User: The target is a DUF4325 domain-containing protein from Candidatus Nitrosocosmicus oleophilus.

Target sequence: MIAIHVIFIRDFISEDLKIKKSAATLVEKLIEDIPSNDIIIDFSNVNSITPEFVHQYLISKRKIKKEIHEVNLPSYVESIISKAQKSIKVT

Starting nanobody, numbered sequentially along the chain: QVKLQQSGGGLVQPGGSLRLSCAASESIADALLMGWYRQAPGNQRELVATIAGNGSTNYADSVKGRFTISRDNAKNTVYLQMNNLEPGDTAVYYCNLYKRVSENISNSYWGQGTQVTVSS

Predicted complex (target, then binder):
């Protein structure tokens, strides 16, 4: 049996997701240490997220072997993620 | 657009039992996670119980052995059976559902809330 662990990202970082180091710490330190292979990151009540944060978040995700499910992403963040993923794949 | 309709709840004496229900307007068979949270006045919302798509359950320490989460996929309903209720269980109980909408998009949905009051 594998439990799913839910994280409300606003509660762990901030309603404004700007700092690259915060993204790296969340994924590479906090999430990596959770004893679950499946993690839900709930983006409810996030006011803003920068492309720099998203880029670091995606880079950090590639360093861990857990399945992460992003939930409640604002539509503008989906565009940022899509653009960032295309950039990473090209390089 | 998934709607969650809660039912059950009410006033009960210490030691009593209640069963909460949460009926979804769409299939829950492919849900990532379903669960129950509660919030008493002046407190943060806290996790009570979850059930994953594969049937795995998780409980807050304060309710282990007293509460049981279950689901009935044919009825698109998740249940919380609450036994041996204590005054500290008094709260508004919310069900929620995490469901994939598209390839990279998932949403959560919340029920309207059900008051549970444990009082002599």
């Amino acid at each position: 049996m594998i439990a799913i662990h839910v994280i409300f990202i606003r509660d762990f970082i901030s309603e404004d997701l700007k700092i690259k180091k915060s993204a790296a710490t969340l994924v590479e330190k906090l999430i990596e240490d959770i004893p679950s292979n499946d993690i839900i990151i709930d983006f409810s009540n996030v006011n803003s997220i920068t492309p720099e944060f998203v880029h670091q978040y995606l880079i950090s995700k590639r360093k861990i072997k857990k399945e992460i499910h992003e939930v409640n992403l604002p539509s503008y963040v989906e565009s940022i993620i899509s653009k960032a993923q295309k950039s990473i794949k090209v390089t | 657009q998934v709607k969650l309709q809660q039912s059950g709840g009410g006033l009960v004496q210490p030691g009593g039992s209640l069963r909460l229900s949460c009926a979804a307007s769409e299939s829950i068979a492919d849900a990532l996670l379903m669960g129950w949270y509660r919030q008493a006045p002046g407190n943060q919302r806290e996790l009570v119980a979850t059930i994953a798509g594969n049937g795995s359950t998780n409980y807050a320490d304060s309710v282990k052995g007293r509460f049981t989460i279950s689901r009935d996929n044919a009825k698109n309903t998740v249940y919380l059976q609450m036994n041996n209720l204590e005054p500290g269980d008094t709260a508004v109980y919310y069900c929620n559902l995490y469901k994939r909408v598209s390839e990279n998009i998932s949403n959560s949905y919340w029920g309207q809330g059900t008051q549970v009051t444990v009082s002599s």

Model: All structures and binding outcomes here are computer predictions, not measurements.

User: What does changing the binder's leucine 32 to tryptophan do?

Model: Leu32, in CDR1, rests against target His69. The predicted effect is strongly negative. No reliable pose emerges, perhaps because the indole is too bulky here.

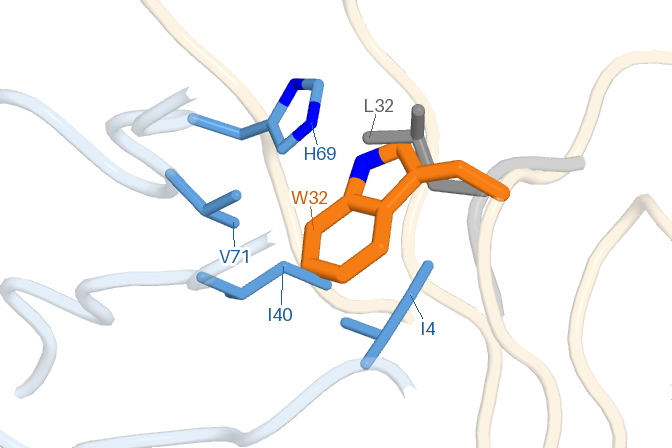
Leucine 32 to tryptophan, overlaid on the earlier pose, with the old side chain gray, the new one orange and target Ile4, Ile40, His69 and Val71 blue. The close-ups each come from a single predicted structure, whose polar contacts are dashed; the discussion ignores those that don't recur across predictions.

User: And tyrosine 98 to phenylalanine?

Model: Tyr98, in CDR3, contacts target Val6, Ile40 and Val71 and hydrogen-bonds to Asp42. The edit is computed to be very unfavorable, leaving no dependable pose. Only the hydroxyl is removed, which suggests that its bond to Asp42 matters.

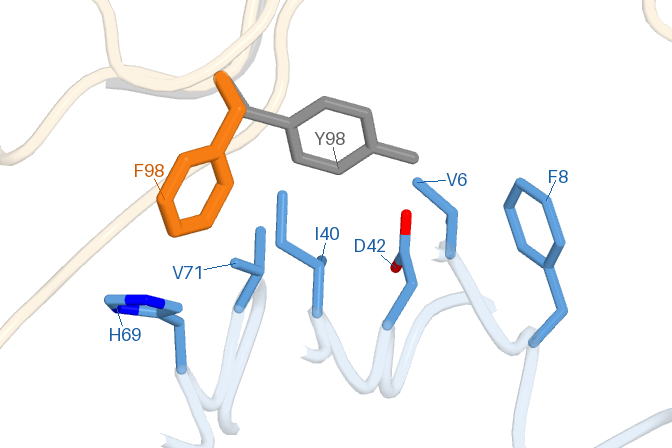
Tyrosine 98 to phenylalanine, overlaid near target Val6, Ile40 and Asp42.

User: What about leucine 32 to asparagine, alanine 52 to methionine, serine 56 to threonine and tyrosine 98 to serine together?

Model: In CDR2, Ala52 touches target Ile4 and Ser56 has no steady partner. Leu32 meets target His69, and Tyr98 the patch around Asp42. The predicted effect is sharply negative, and the binder's placement becomes uncertain. Losing tyrosine's ring and hydroxyl could suffice, but no edit is isolated.

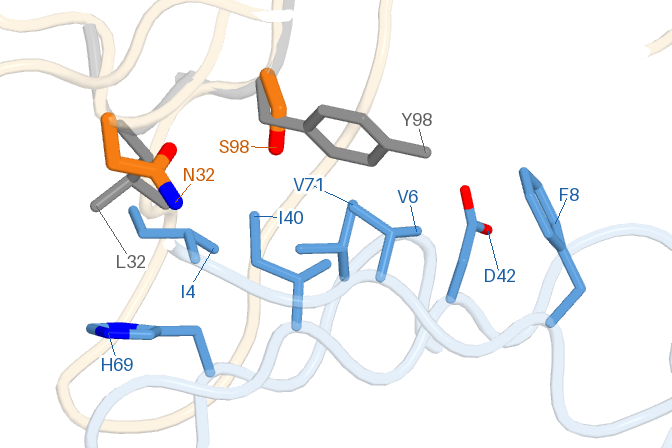
Tyrosine 98 to serine and leucine 32 to asparagine, overlaid near target Asp42 and His69.

User: Next is leucine 32 to serine, glycine 55 to serine, asparagine 107 to glycine and serine 108 to glutamate.

Model: Leu32 contacts target His69, while CDR2's Gly55 has no stable contact. In CDR3, Asn107 grazes target Val71 and Asn72, and Ser108 hydrogen-bonds to Asn72. This step is computed to be highly unfavorable. No convincing pose forms, and disturbed bonding to Asn72 is one possible cause.

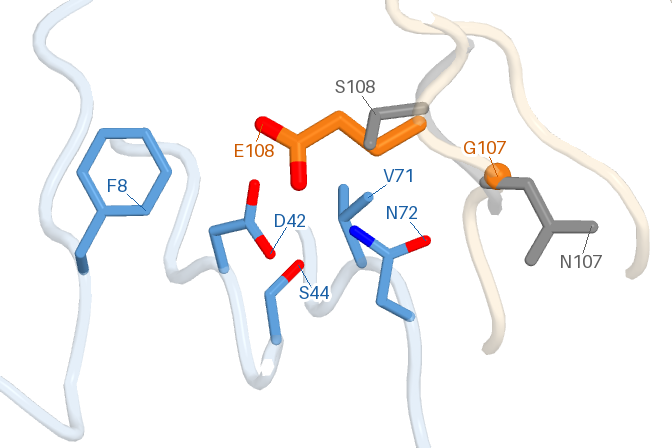
Serine 108 to glutamate and asparagine 107 to glycine, overlaid near target Val71 and Asn72.

User: How does asparagine 107 to arginine fare?

Model: Asn107 only brushes target Val71 and Asn72. The predicted effect is positive, and this design becomes the incumbent. Arg107 lies against Asn72 and forms a salt bridge with target Glu78, so its length and positive charge plausibly suit the reach to that helix.

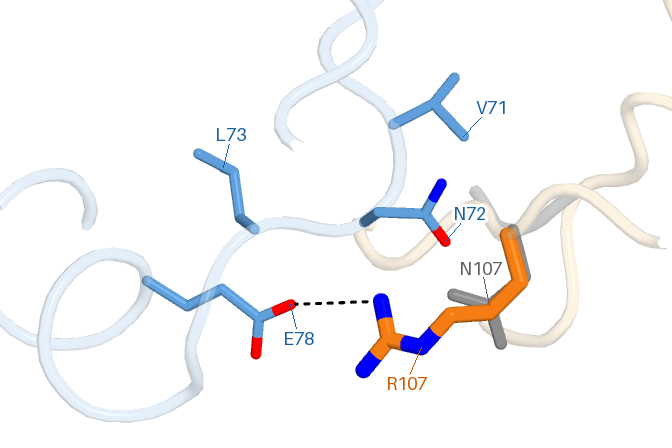
Asparagine 107 to arginine, with target Asn72 and Glu78.

User: Building on that, what of methionine 34 to leucine, alanine 52 to threonine, asparagine 54 to serine and serine 56 to alanine?

Model: Met34 in CDR1 and Asn54 in CDR2 lack steady contacts, Ala52 meets target Ile4, and Ser56 skims target Ala3. The combination is computed to be favorable, so all four edits join Arg107 in the incumbent. Thr52 still meets Ile4, Ala56 skims Ala3, and the other two gain no partner. These contacts do not explain the gain.

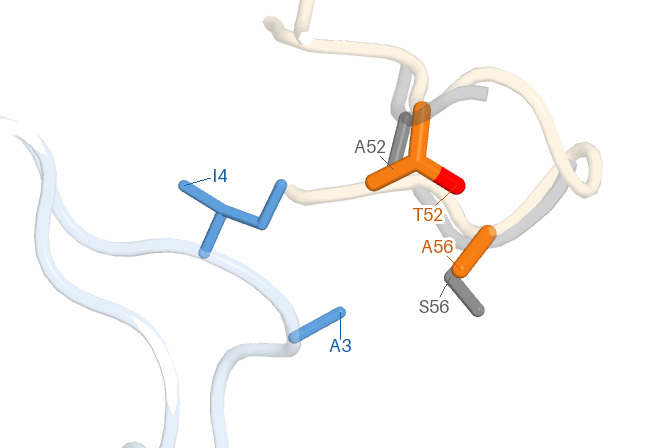
Alanine 52 to threonine and serine 56 to alanine, with target Ala3 and Ile4.

User: And asparagine 58 to tyrosine, tyrosine 98 to phenylalanine, isoleucine 105 to serine and arginine 107 to aspartate?

Model: In the incumbent, CDR2's Asn58 rests on target Ile2, Tyr98 bonds to target Asp42, and CDR3's Ile105 and Arg107 both engage target Glu78. The predicted effect is heavily negative, with no settled pose. Phe98 is already damaging alone, and Asp107 may also repel Glu78.

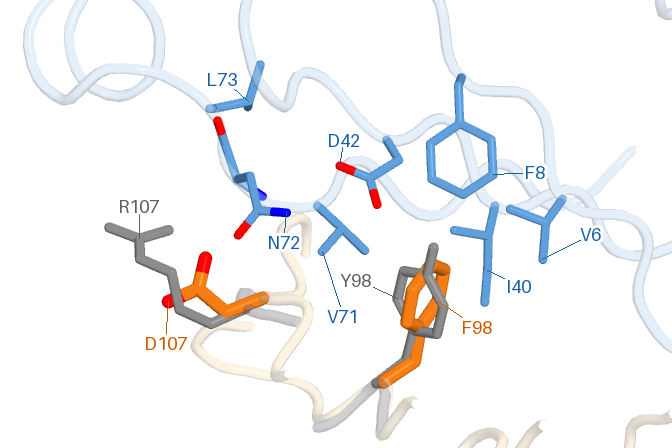
Tyrosine 98 to phenylalanine and arginine 107 to aspartate, overlaid near target Asp42 and Asn72.

User: What happens with tyrosine 98 to histidine?

Model: Tyr98 spans target Val6, Ile40 and Val71 while bonding to Asp42. Histidine is computed to be very unfavorable, and the complex is poorly defined. Although it can hydrogen-bond, its shorter, more polar ring probably cannot both cover the patch and reach Asp42.

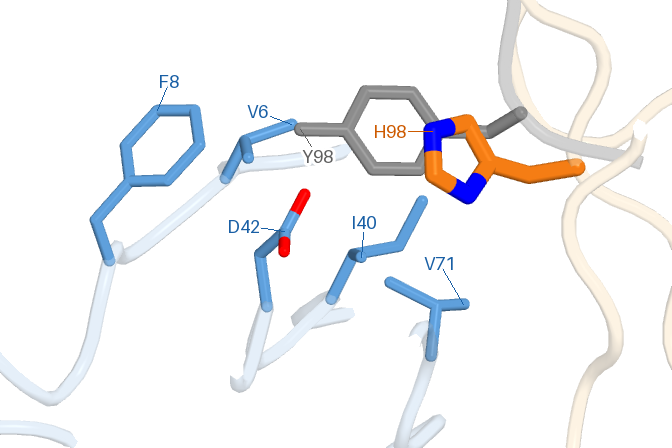
Tyrosine 98 to histidine, with target Val6, Ile40, Asp42 and Val71.

User: And serine 108 to aspartate?

Model: Ser108 hydrogen-bonds to target Asn72, partly through its backbone. Here the predicted effect is strongly negative. No trustworthy pose remains, possibly because a carboxylate disturbs that bonding or sits too near target Asp42.

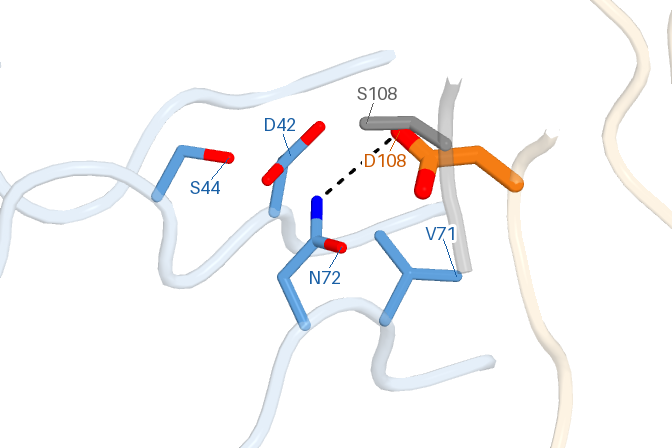
Serine 108 to aspartate, with target Asp42, Ser44 and Asn72.

User: How about arginine 107 to isoleucine?

Model: Arg107 pairs with target Glu78. The swap is computed to be highly unfavorable, leaving the binder without a clear placement. Isoleucine cannot form the salt bridge, but the starting asparagine holds a pose without one, so a branched, nonpolar side chain may itself fit badly.

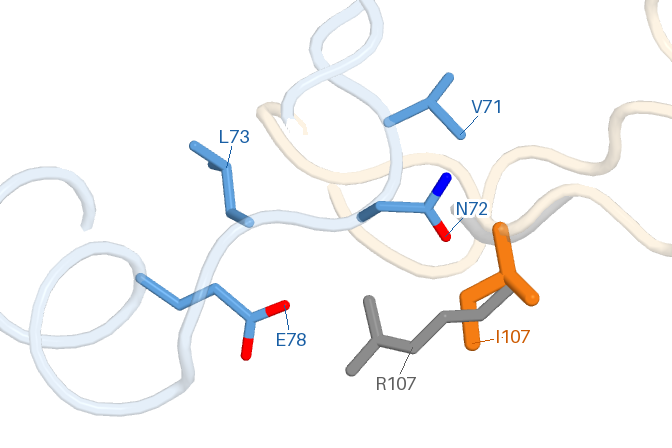
Arginine 107 to isoleucine, overlaid near target Asn72 and Glu78.

User: What does arginine 100 to phenylalanine do?

Model: Arg100, in CDR3, lightly touches target His69. The predicted effect is negative by a wide margin. Phe100 touches His69 just as lightly, so the contacts leave the loss unexplained.

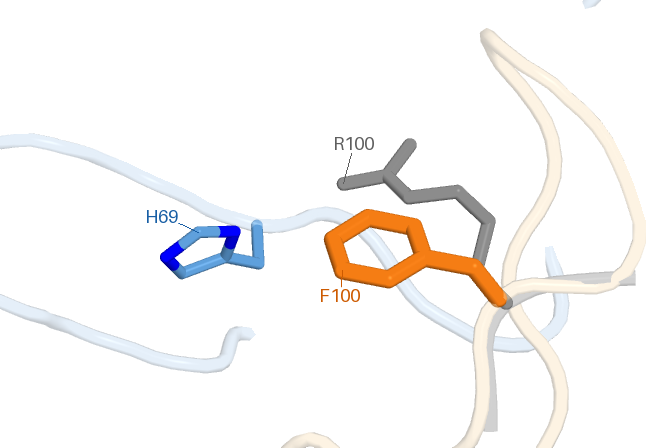
Arginine 100 to phenylalanine, with target His69.

User: Take alanine 56 to leucine, asparagine 58 to leucine, arginine 100 to glutamine and arginine 107 to threonine.

Model: Ala56 and Arg100 graze target Ala3 and His69 respectively, Asn58 contacts target Ile2, and Arg107 pairs with target Glu78. This step is computed to be very unfavorable. Leu56 now meets target Met1, Leu58 only brushes Ala3 and Ile4, Gln100 loses contact, and Thr107 hydrogen-bonds to target Asn72. The new contacts apparently do not compensate, though the blame cannot be assigned to one edit.

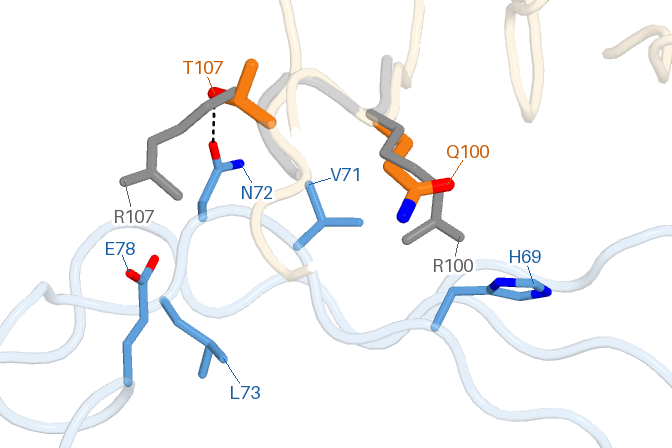
Arginine 107 to threonine and arginine 100 to glutamine, with target His69, Asn72 and Glu78.

User: And serine 106 to isoleucine?

Model: Ser106, in CDR3, sits against target Val71 and bonds backbone to backbone with Asn72. The predicted effect is markedly negative. Ile106 contacts target His69 and Val71, but Ile105 leaves target Glu78 and Ser108 loses its backbone bond to Asn72. The added bulk seems to displace the loop.

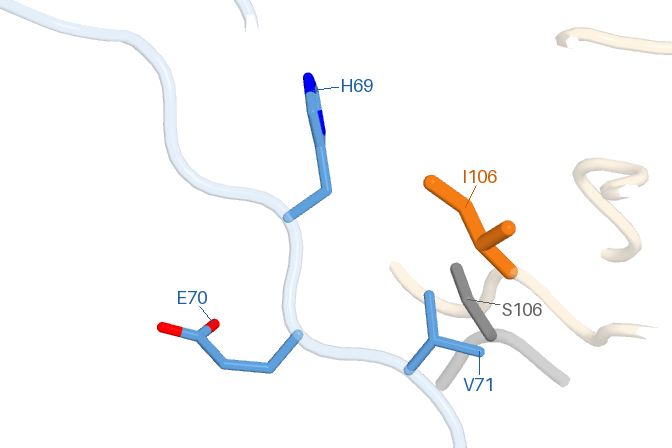
Serine 106 to isoleucine, with target His69, Glu70 and Val71.

User: What about leucine 33 to isoleucine, threonine 52 to aspartate, serine 106 to valine and serine 108 to glycine?

Model: CDR1's Leu33 covers target Ile4 and Ile40, Thr52 also meets Ile4, and both serines bond to target Asn72. Together the edits are computed to be deeply unfavorable, yielding no credible pose. A charge beside Ile4 or a distorted CDR3 could each contribute.

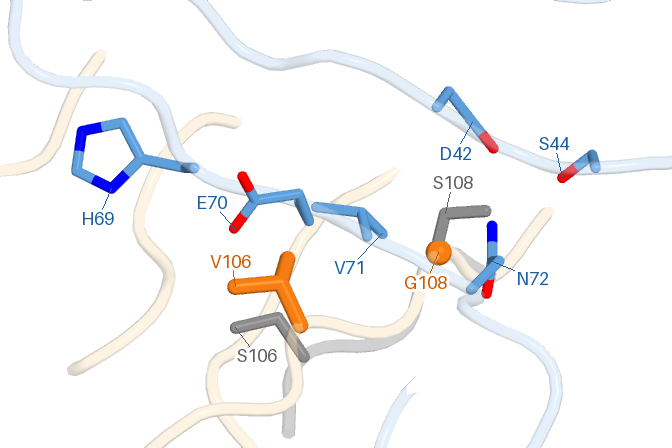
Serine 106 to valine and serine 108 to glycine, overlaid near target Val71 and Asn72.

User: What comes of alanine 56 to serine?

Model: Ala56 makes glancing contact with target Ala3. The predicted effect is about neutral, and the incumbent keeps alanine. Ser56 makes the same light contact. Arg107's salt bridge with target Glu78 disappears without evident cost, so that bridge may not be the whole reason arginine helps.

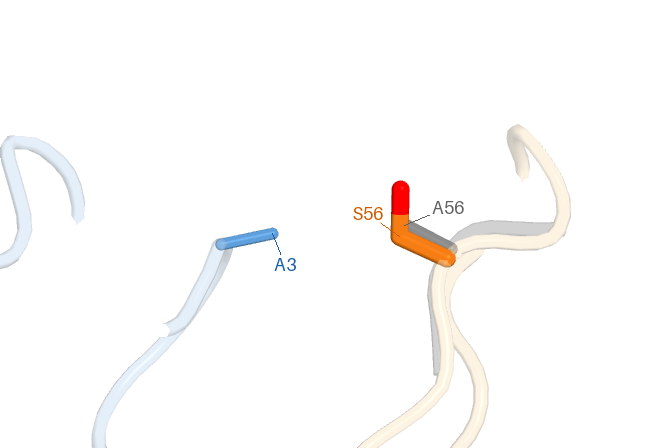
Alanine 56 to serine, with target Ala3.

User: And leucine 33 to tyrosine, asparagine 58 to methionine, tyrosine 98 to methionine and arginine 107 to tyrosine?

Model: On the target, Leu33 touches Ile4 and Ile40, Asn58 touches Ile2, Tyr98 covers the patch around Asp42, and Arg107 reaches Glu78. The set is computed to be strongly unfavorable. No reliable arrangement appears, as with other replacements of Tyr98, though any of the edits may contribute.

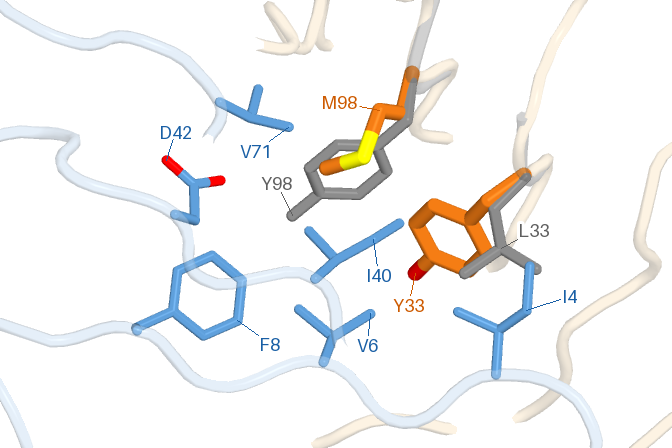
Tyrosine 98 to methionine and leucine 33 to tyrosine, overlaid near target Ile4, Ile40 and Asp42.

User: How does leucine 32 to tryptophan fare on this incumbent?

Model: Leu32 now only skims target Ile4. The predicted effect is again strongly negative, with the pose unresolved. Even a lightly engaged position may lack room for tryptophan, or leucine may help shape CDR1.

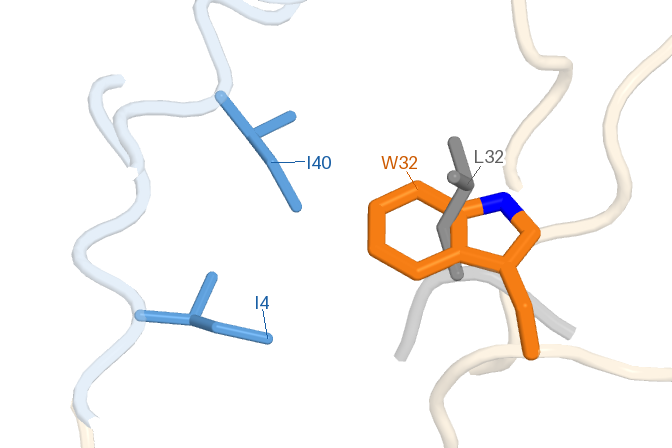
Leucine 32 to tryptophan, with target Ile4 and Ile40.

User: Which design is best overall?

Model: It is the incumbent carrying methionine 34 to leucine, alanine 52 to threonine, asparagine 54 to serine, serine 56 to alanine and asparagine 107 to arginine. Its predicted binding is far better than the starting design's, with moderate confidence in the interface.

Final sequence: QVKLQQSGGGLVQPGGSLRLSCAASESIADALLLGWYRQAPGNQRELVATITGSGATNYADSVKGRFTISRDNAKNTVYLQMNNLEPGDTAVYYCNLYKRVSENISRSYWGQGTQVTVSS

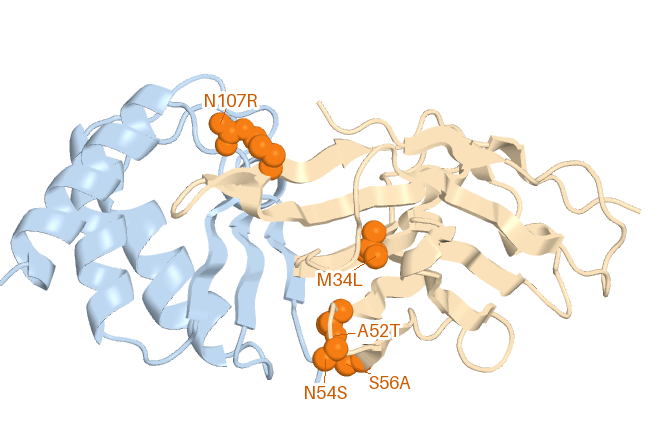
The final complex, with the target pale blue, the binder pale orange and the changed side chains as orange spheres.

User: What does this target want from a binder?

Model: The predictions favor tyrosine at binder position 98, with its ring on target Val6, Ile40 and Val71 and its hydroxyl at Asp42. They favor small serines at 106 and 108, which bond to target Asn72, and a long, positive arginine at 107, near target Glu78 alongside Ile105.

The target's other hydrophobic contacts are with Leu33 at Ile4 and Ile40, Thr52 at Ile4, Asn58 at Ile2, and framework Tyr37 and Trp110 at Phe8. None of those binder positions is edited alone, so their preferences are less certain. Position 56 accepts alanine or serine.

The predictions argue against replacing Tyr98, even with a similar ring, and against tryptophan at 32, phenylalanine at 100, isoleucine at 106 or 107, and aspartate at 108.